Side-chain swaps in a nanobody against a Fis family transcriptional regulator

The target, a Fis family transcriptional regulator from Paraburkholderia (possibly a single domain of it): MAQMKQRRLSREMLLPLPVQKARALSLEYHLSLSVLAAGDGSFDQAATLLQAIWHARFLAGREDVNAEHLAAAESALDAITSRVDAGEAWTVTGAERTAIAGGLSIHDQLTAREPYHRFVAAWAQIQHLARESQETST

The starting binder, a 117-residue nanobody: EVQLVESGGGLVQTGGSLRLSCTASGSSISGYQLGWYRQVPGTQYELVAGISSRSGAGYEDSVKGRFTISRDNAKNTLYLQMNSLKPEDTGMYYCAGYNPKTGDASWGQGTQVTVSS

In silico complex, binder last:
């Protein structure tokens, strides 16, 4: 019965994201981390990285072997933003950069492997959660 | 849209230096975040150095203190100065850029760096 839902999917939705789009997305994320690490960061770049890590979690599922590395990446982003919330500058330790880059590499691998319909579904869940988190901003 | 072309790769002895250049055409790099990736044989691509549009630079731990990324917007060129080279620095080095305002993303063709013992 799971296949009934997929019978309405186009051929392209059963394939992974096209290589050019996957490489552009990867470049955006890895360069965003580099900008953050250079001290030129912003909340937008931290949010972009966090969304990429959460997207990887939904793509991987909860029992994936990557879960520990993705949790470390999220913890690193939490530490960076907590320091900024406390009034510090945008700084990234070497260990934090490594953890986040590892999470982004996992996102790269999953994006290259997983069907596009799963990419879209996981992304929709992240966008829903992001909107719920913003309900307190006026 | 920007096009990127790398140069400056080659064969060098351990402890030596190389300077990579990445020349851009099609548009100015001034609004771009730029970086150098490398692919060491048998591994995935990794971003070893990145530089913001305001010239803030970030480095992977294994190259920090040995590599220096820089940009010259007037020459539309990105550089990577590579000092104290080690055999593990051997790989294909790629220039890459992303413009957050337009979404344009570009990669060069790569330049080979080989560090011999």
């Amino acid at each position: 019965m799971a296949q009934m839902k997929q019978r309405r999917l186009s051929r392209e939705m059963l394939l992974p994201l096209p290589v050019q789009k996957a490489r552009a997305l990867s470049l955006e994320y890895h360069l965003s981390l580099s900008v953050l690490a250079a001290g030129d960061g912003s909340f937008d770049q931290a949010a972009t990285l966090l969304q990429a890590i959460w997207h990887a979690r939904f793509l991987a599922g909860r029992e994936d072997v990557n879960a520990e590395h993705l949790a470390a990446a999220e913890s690193a982003l939490d530490a960076i933003t907590s320091r900024v919330d406390a009034g510090e500058a945008w700084t990234v330790t070497g260990a934090e950069r490594t953890a986040i880059a590892g999470g982004l590499s996992i996102h790269d691998q999953l994006t290259a492997r997983e069907p596009y319909h799963r990419f879209v579904a996981a992304w929709a869940q992240i966008q829903h959660l992001a909107r719920e988190s913003q309900e307190t901003s006026t | 849209e920007v096009q990127l072309v790398e140069s400056g790769g080659g064969l060098v002895q351990t402890g030596g230096s190389l300077r990579l250049s990445c020349t851009a055409s099609g548009s100015s790099i001034s609004g771009y975040q730029l970086g150098w990736y490398r692919q060491v044989p048998g591994t995935q691509y990794e971003l070893v150095a990145g530089i913001s549009s305001r010239s803030g630079a970030g480095y992977e731990d294994s190259v920090k203190g040995r590599f220096t990324i820089s940009r010259d917007n007037a020459k539309n060129t990105l550089y990577l100065q590579m000092n104290s080279l080690k055999p593990e620095d051997t790989g294909m080095y790629y220039c890459a850029g992303y413009n957050p305002k337009t979404g344009d993303a570009s990669w060069g063709q790569g330049t080979q760096v080989t560090v011999s013992s």

The site was mostly helical. A stretch of the target from R23 to A38 presented the hydrophobic side chains L27, L31 and V35, with acidic E28 among them. A loop carrying G39 and D40 followed, and R97 and Q109 lay on helical segments further along the chain. Residues are numbered sequentially along each chain, with no antibody numbering scheme. All structures and binding effects described here were computed, and none was measured.

In the starting model, the binder's framework residues Y37, L47 and W107 covered target R23, L27, H30 and L31, while Q33 in CDR1 lay against L31 and V35. CDR2 reached target D40 and R97, and CDR3 sat over A24, L27 and E28. Each mutant was built on the best design so far, the baseline, and compared with it.

Following Y98->M, the binder was predicted to bind much more weakly. Y98, in CDR3, had rested against target L27 and E28 and hydrogen-bonded to E28, whereas the mutant could not be placed reliably on the target. Methionine is hydrophobic but has neither ring nor hydroxyl, so it probably could not serve a leucine and a carboxylate at once.

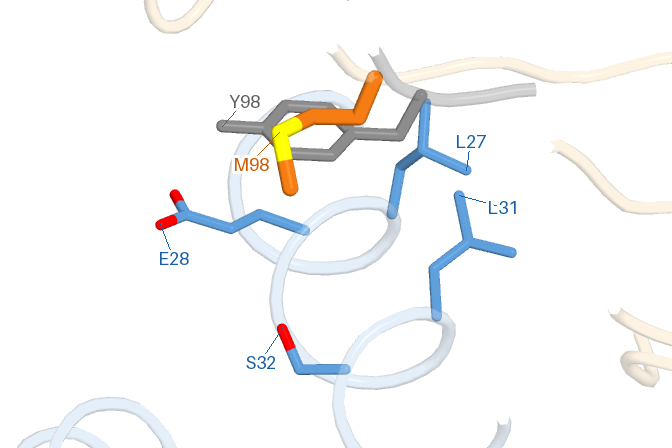
Binder swap Y98->M beside target L27, E28, L31 and S32, with the old side chain gray, the new one orange and target residues blue. Dashes in these pictures mark polar contacts in a single prediction; the text follows the consensus of the predictions, so the two can differ.

Against the baseline, A57->W was predicted to leave a far poorer binder. A57, in CDR2, had only grazed target A38, and with tryptophan there no convincing complex emerged. A light contact need not mean spare room, and the indole may have crowded the target or disturbed its own loop.

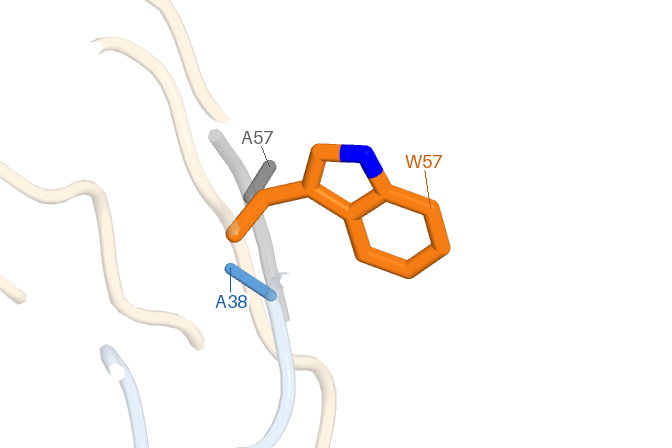
A57->W near target A38, with the mutant laid onto the earlier design's pose.

In comparison to the baseline, the binder carrying Y98->P showed a large predicted loss of affinity. The tyrosine's contacts with target L27 and E28 gave way to an uncertain binding mode. Proline has no donor to offer E28 and also restricts the backbone, either of which could have mattered.

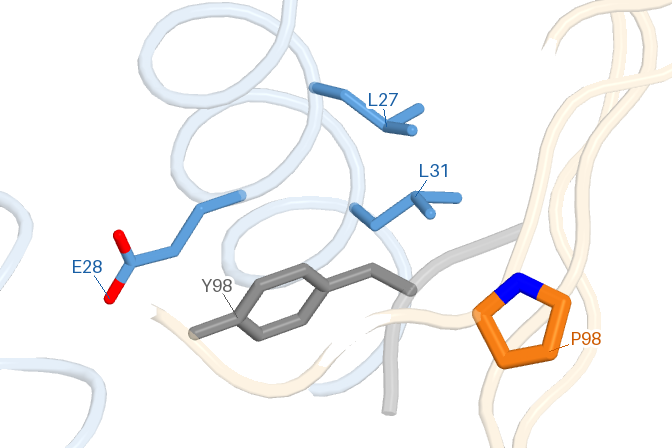
Y98->P superimposed on the earlier design's pose, with target L27, E28 and L31.

Owing to G56->H + S106->Y, the modelled complex weakened sharply. The backbone of G56, in CDR2, had hydrogen-bonded to target D40, and S106, in CDR3, had just brushed L27. The mutant had no dependable placement. Both swaps put a ring where there had been little or no side chain, and I could not assign the loss to either alone.

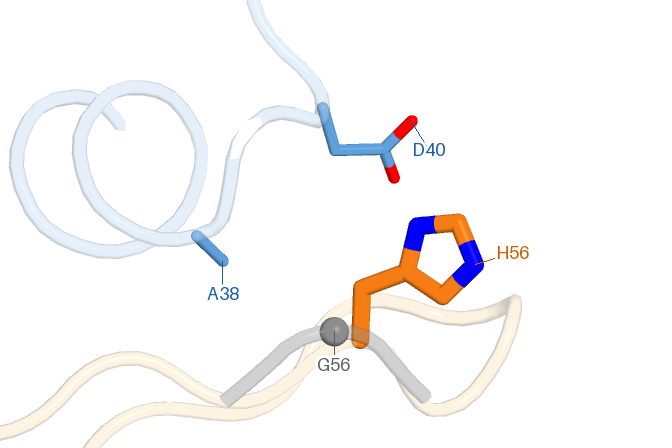
G56->H with target A38 and D40.

By the model's reckoning, the G35->V + G56->Y mutant was a much weaker binder than the baseline, and its position on the target was unresolved. Binder G35, in CDR1, had lain at the edge of contact with target L31, where a branched valine might not have fitted. Alternatively, a ring at 56 may again have upset the backbone bond to D40.

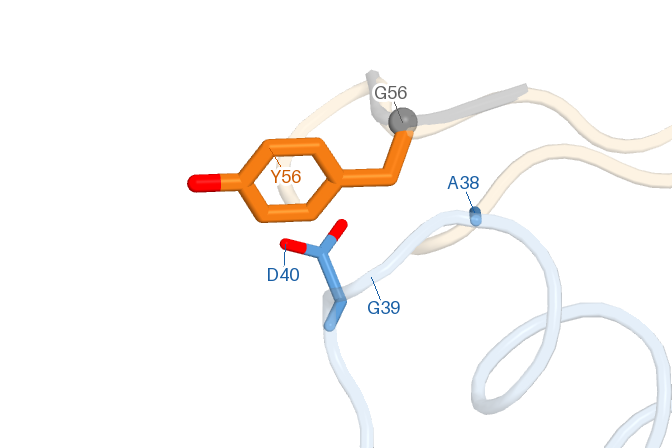
G56->Y laid onto the earlier design's pose, beside target A38, G39 and D40.

The S52->D mutant's engagement with the target likely faded a great deal. S52, in CDR2, had touched target V35 and D40 and hydrogen-bonded to the latter, while the aspartate version found no well-defined fit. Replacing a hydroxyl with a carboxylate next to D40 would be expected to trade a hydrogen bond for charge repulsion.

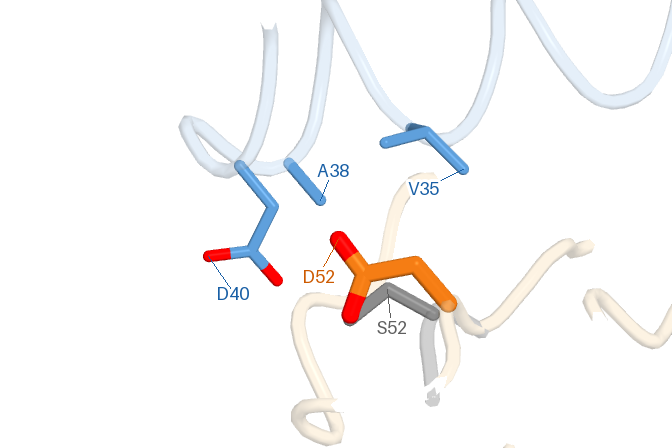
S52->D overlaid on the earlier design's pose, with target V35, A38 and D40.

Following G56->R, the binder was predicted to bind more strongly, and this mutant became the baseline. Where glycine had offered a backbone hydrogen bond to target D40, arginine lay against D40 and hydrogen-bonded to the backbone of A38. Binder R54 also came into contact with D40, although Y98 lost its contact with L27. A long, flexible, positive side chain plausibly suited this spot, where a helix ends beside an acidic loop and can leave backbone carbonyls free to accept hydrogen bonds.

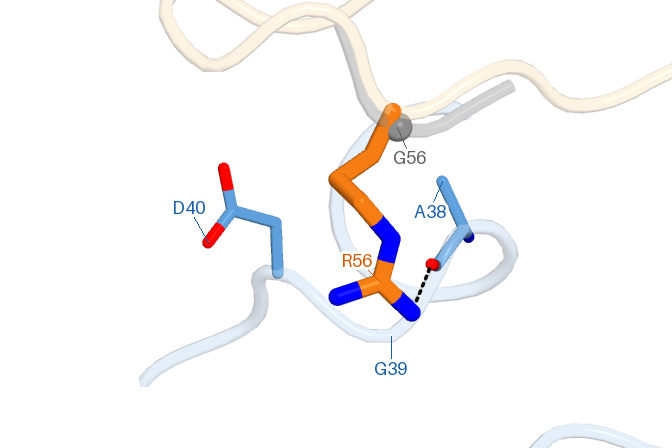
G56->R with target A38, G39 and D40.

Against this new baseline, Y98->S was predicted to leave a far poorer binder. Y98 had still been touching and hydrogen-bonding to target E28, and the serine mutant could not be positioned with any certainty. Serine keeps a hydroxyl but holds it close to the backbone, which suggested that the tyrosine's reach and ring mattered too.

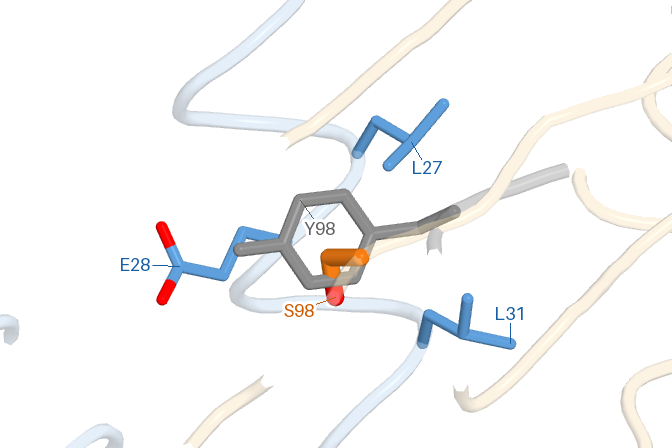
Y98->S with target L27, E28 and L31.

In comparison to the baseline, the binder carrying A57->T showed a large loss of predicted affinity. Threonine skimmed target A38 just as alanine had, so the contacts did not explain the result.

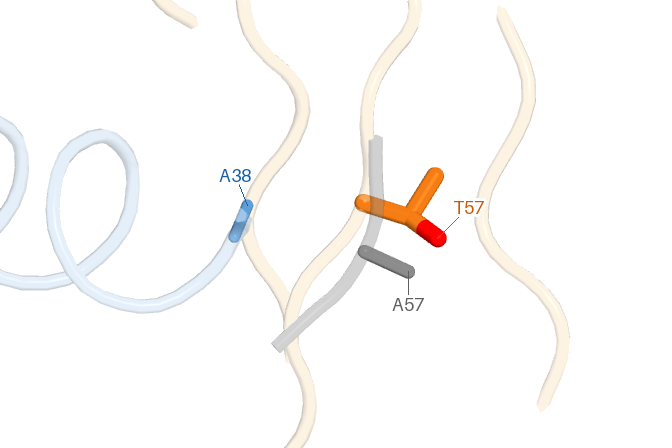
A57->T beside target A38.

Owing to Q33->W + R56->D, the complex was predicted to weaken severely, and no trustworthy arrangement remained. Binder Q33 had lain against target L31 and V35, a hydrophobic surface that might welcome tryptophan only if there were room. Aspartate at 56 removed the side-chain donor for the A38 backbone and brought negative charge toward D40. Either swap could have been enough.

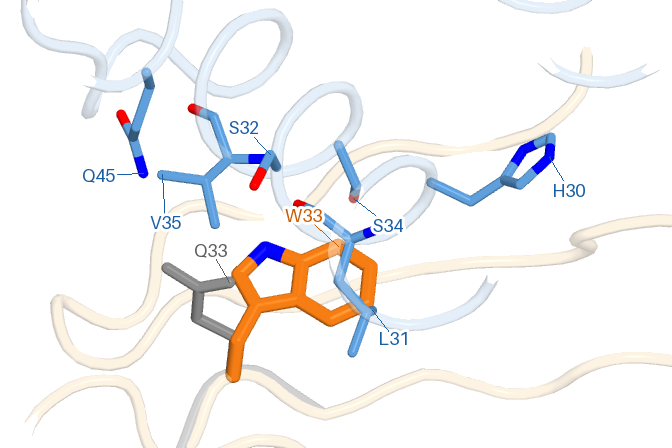
Q33->W placed on the earlier design's pose, among target H30, L31, S32, S34, V35 and Q45.

By the model's reckoning, the R54->S + Y98->W mutant was a far weaker binder than the baseline. R54, in CDR2, had been forming a salt bridge with target D40, and Y98 its hydrogen bond with E28; the mutant had no credible docking. Serine cannot supply the charge, and tryptophan puts its donor in a different place on a larger ring. With both acidic contacts altered together, this did not test tryptophan on its own.

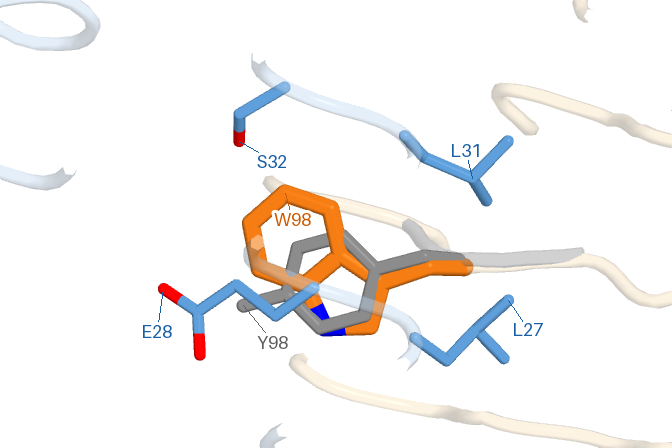
Y98->W with target L27, E28, L31 and S32.

The A57->H + G97->N mutant's engagement with the target likely fell away steeply. Binder A57 had made only glancing contact with target A38, and binder G97, in CDR3, with L27 and L31. The mutant's placement was unreliable. Asparagine would bring a polar amide toward two leucines and histidine would add bulk near A38, but the effects could not be separated.

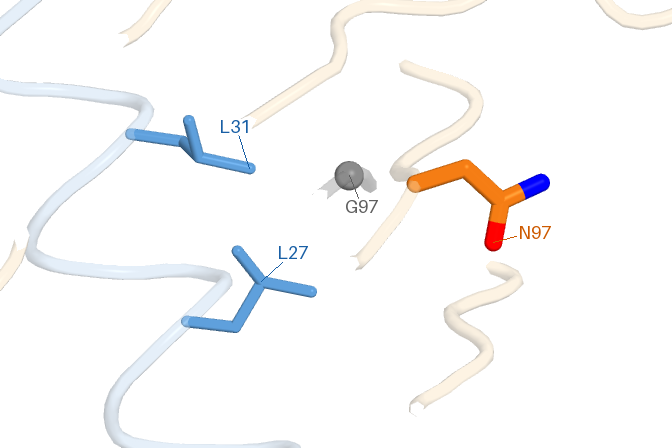
Binder G97->N beside target L27 and L31.

Following G58->D + A105->G, the binder was predicted to bind much more strongly, and this mutant became the baseline. G58, in CDR2, had scarcely reached target S34 and A38. The aspartate hydrogen-bonded to S34, nestled against S34, A37 and A38, and formed a salt bridge with target R97. In CDR3, the swap at 105 gave up the alanine's contact with target A24 and left only a faint one with L27.

Elsewhere, binder Q44 gained a hydrogen bond to target Q109, while S52 lost contact with V35 and binder D61 lost a salt bridge with R97. A short carboxylate serving both a serine hydroxyl and an arginine seemed the likelier source of the gain, but neither swap was tested alone.

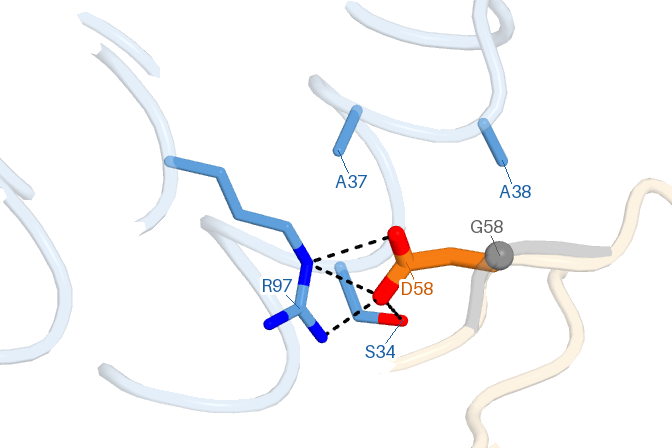
G58->D with target S34, A37, A38 and R97.

Against that baseline, A57->T + G103->R was predicted to leave the binder essentially unchanged, so neither swap was kept. Threonine, like alanine, stayed at the margin of target A38. G103, in CDR3, had made no lasting contact, and the arginine formed a salt bridge with target E28. The bridge brought no evident net benefit, perhaps because an exposed ion pair competes with water.

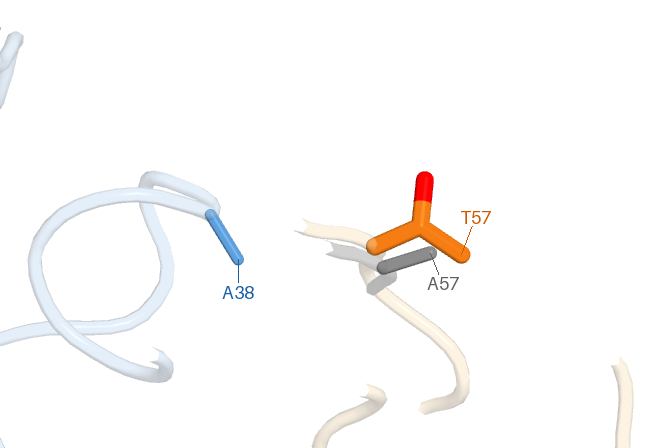
The A57->T swap of the double mutant, near target A38.

In comparison to the baseline, the binder carrying A57->T alone showed no real change in predicted affinity and was not carried forward. Its contact with target A38 remained slight, though binder R56 now also leaned on A38. The same swap had been very costly before D58 and G105 arrived, so its effect evidently depended on context. A better anchored CDR2 may have been more forgiving.

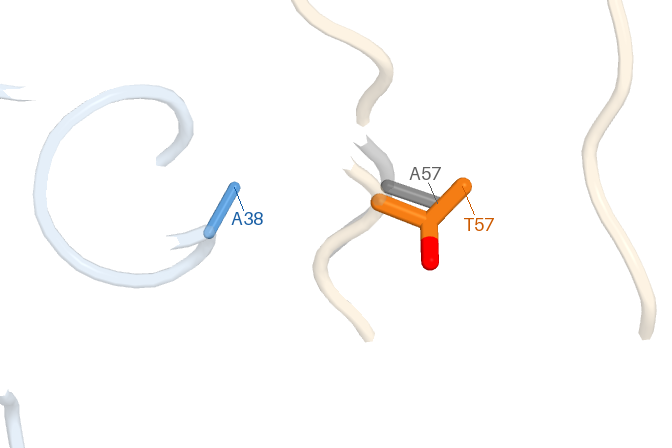
A57->T as a single swap, with target A38.

With G103->R alone, the modelled complex held about as well as before, and the baseline stood. Neither glycine nor arginine made a persistent contact with the target. The E28 salt bridge seen in the double mutant did not recur, suggesting that it was an incidental pairing.

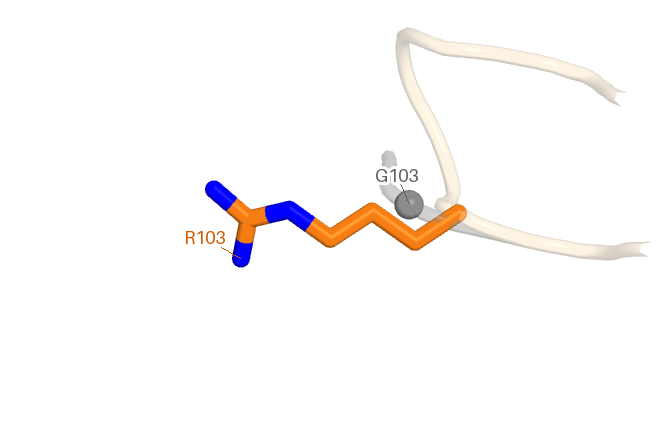
Binder G103->R, with no target residue close enough to be drawn.

By the model's reckoning, the G97->H mutant was a weaker binder than the baseline. Histidine at binder position 97 brushed target L27 and L31 no more than glycine had, so the contacts offered no clear reason. A side chain here may have cost CDR3 its preferred shape without earning useful packing.

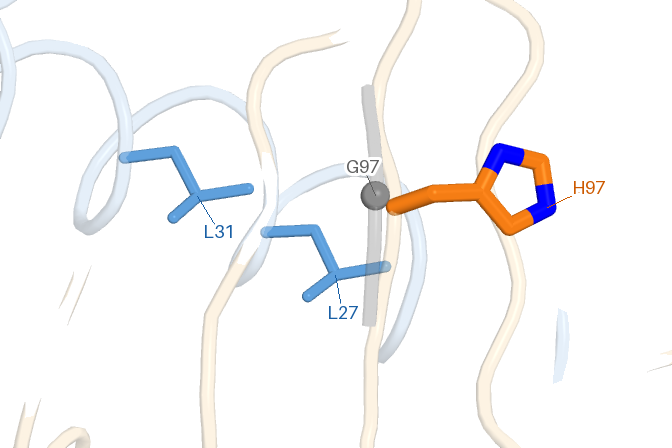
Binder G97->H with target L27 and L31.

The G50->S + S52->H mutant's engagement with the target likely dropped greatly. In CDR2, G50 had lightly touched target S34, and S52 had sat against D40 and hydrogen-bonded to it. The mutant settled into no reliable complex. Histidine can donate a hydrogen bond, but probably not from where the small serine did, and the added side chain at 50 may also have crowded the helix.

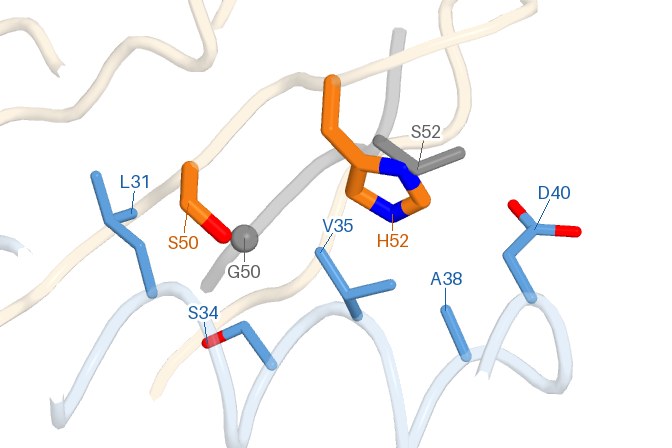
S52->H + G50->S with target L31, S34, V35, A38 and D40.

The best design overall carried G56->R + G58->D + A105->G: EVQLVESGGGLVQTGGSLRLSCTASGSSISGYQLGWYRQVPGTQYELVAGISSRSRADYEDSVKGRFTISRDNAKNTLYLQMNSLKPEDTGMYYCAGYNPKTGDGSWGQGTQVTVSS

It was predicted to bind far better than the starting nanobody, with a confidently modelled interface. In this model the hydrogen bond from binder R56 went to the backbone of target G39 rather than A38, so its exact partner was less certain than its position beside D40.

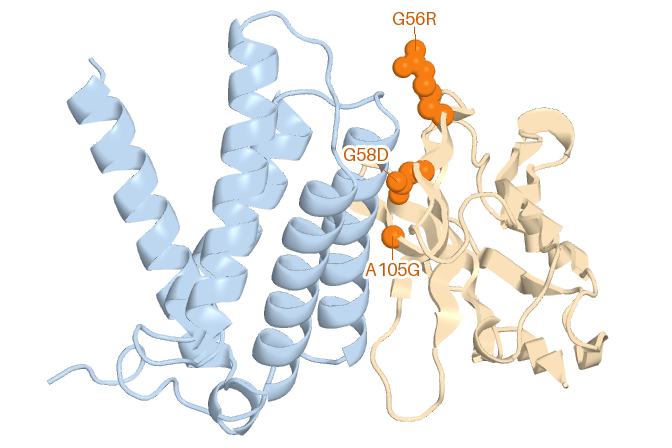
The whole final complex, with the target pale blue, the binder pale orange and side chains that differ from the start as orange spheres.

Taken together, the predictions favored a binder that covered the target's hydrophobic helix face and matched the charges around it. Binder Y37 and A96 lay on target L27, L47 on H30 and L31, Q33 on L31 and V35, and W107 on R23, while Q44 hydrogen-bonded to Q109. Most of these were never varied, so their roles rest on the modelled contacts. Target E28 was best served by tyrosine at binder 98, with its ring and far-reaching hydroxyl. Target D40 and its loop favored a small donor at 52 and arginines at 54 and 56. Target S34 and R97 appeared to suit a short acidic side chain at 58, with the caveat that D58 arrived together with G105.

The predictions argued against acidic residues facing D40, against replacing Y98, and against histidine at binder 97 or tryptophan at 57. Mutants with rings at binder 33, 52 or 56 also fared badly, though always alongside another swap, and extra positive charge at 103 bought nothing. The favored designs kept binder 35, 50, 57 and 97 small and placed charged side chains where they had a well-positioned partner on the target.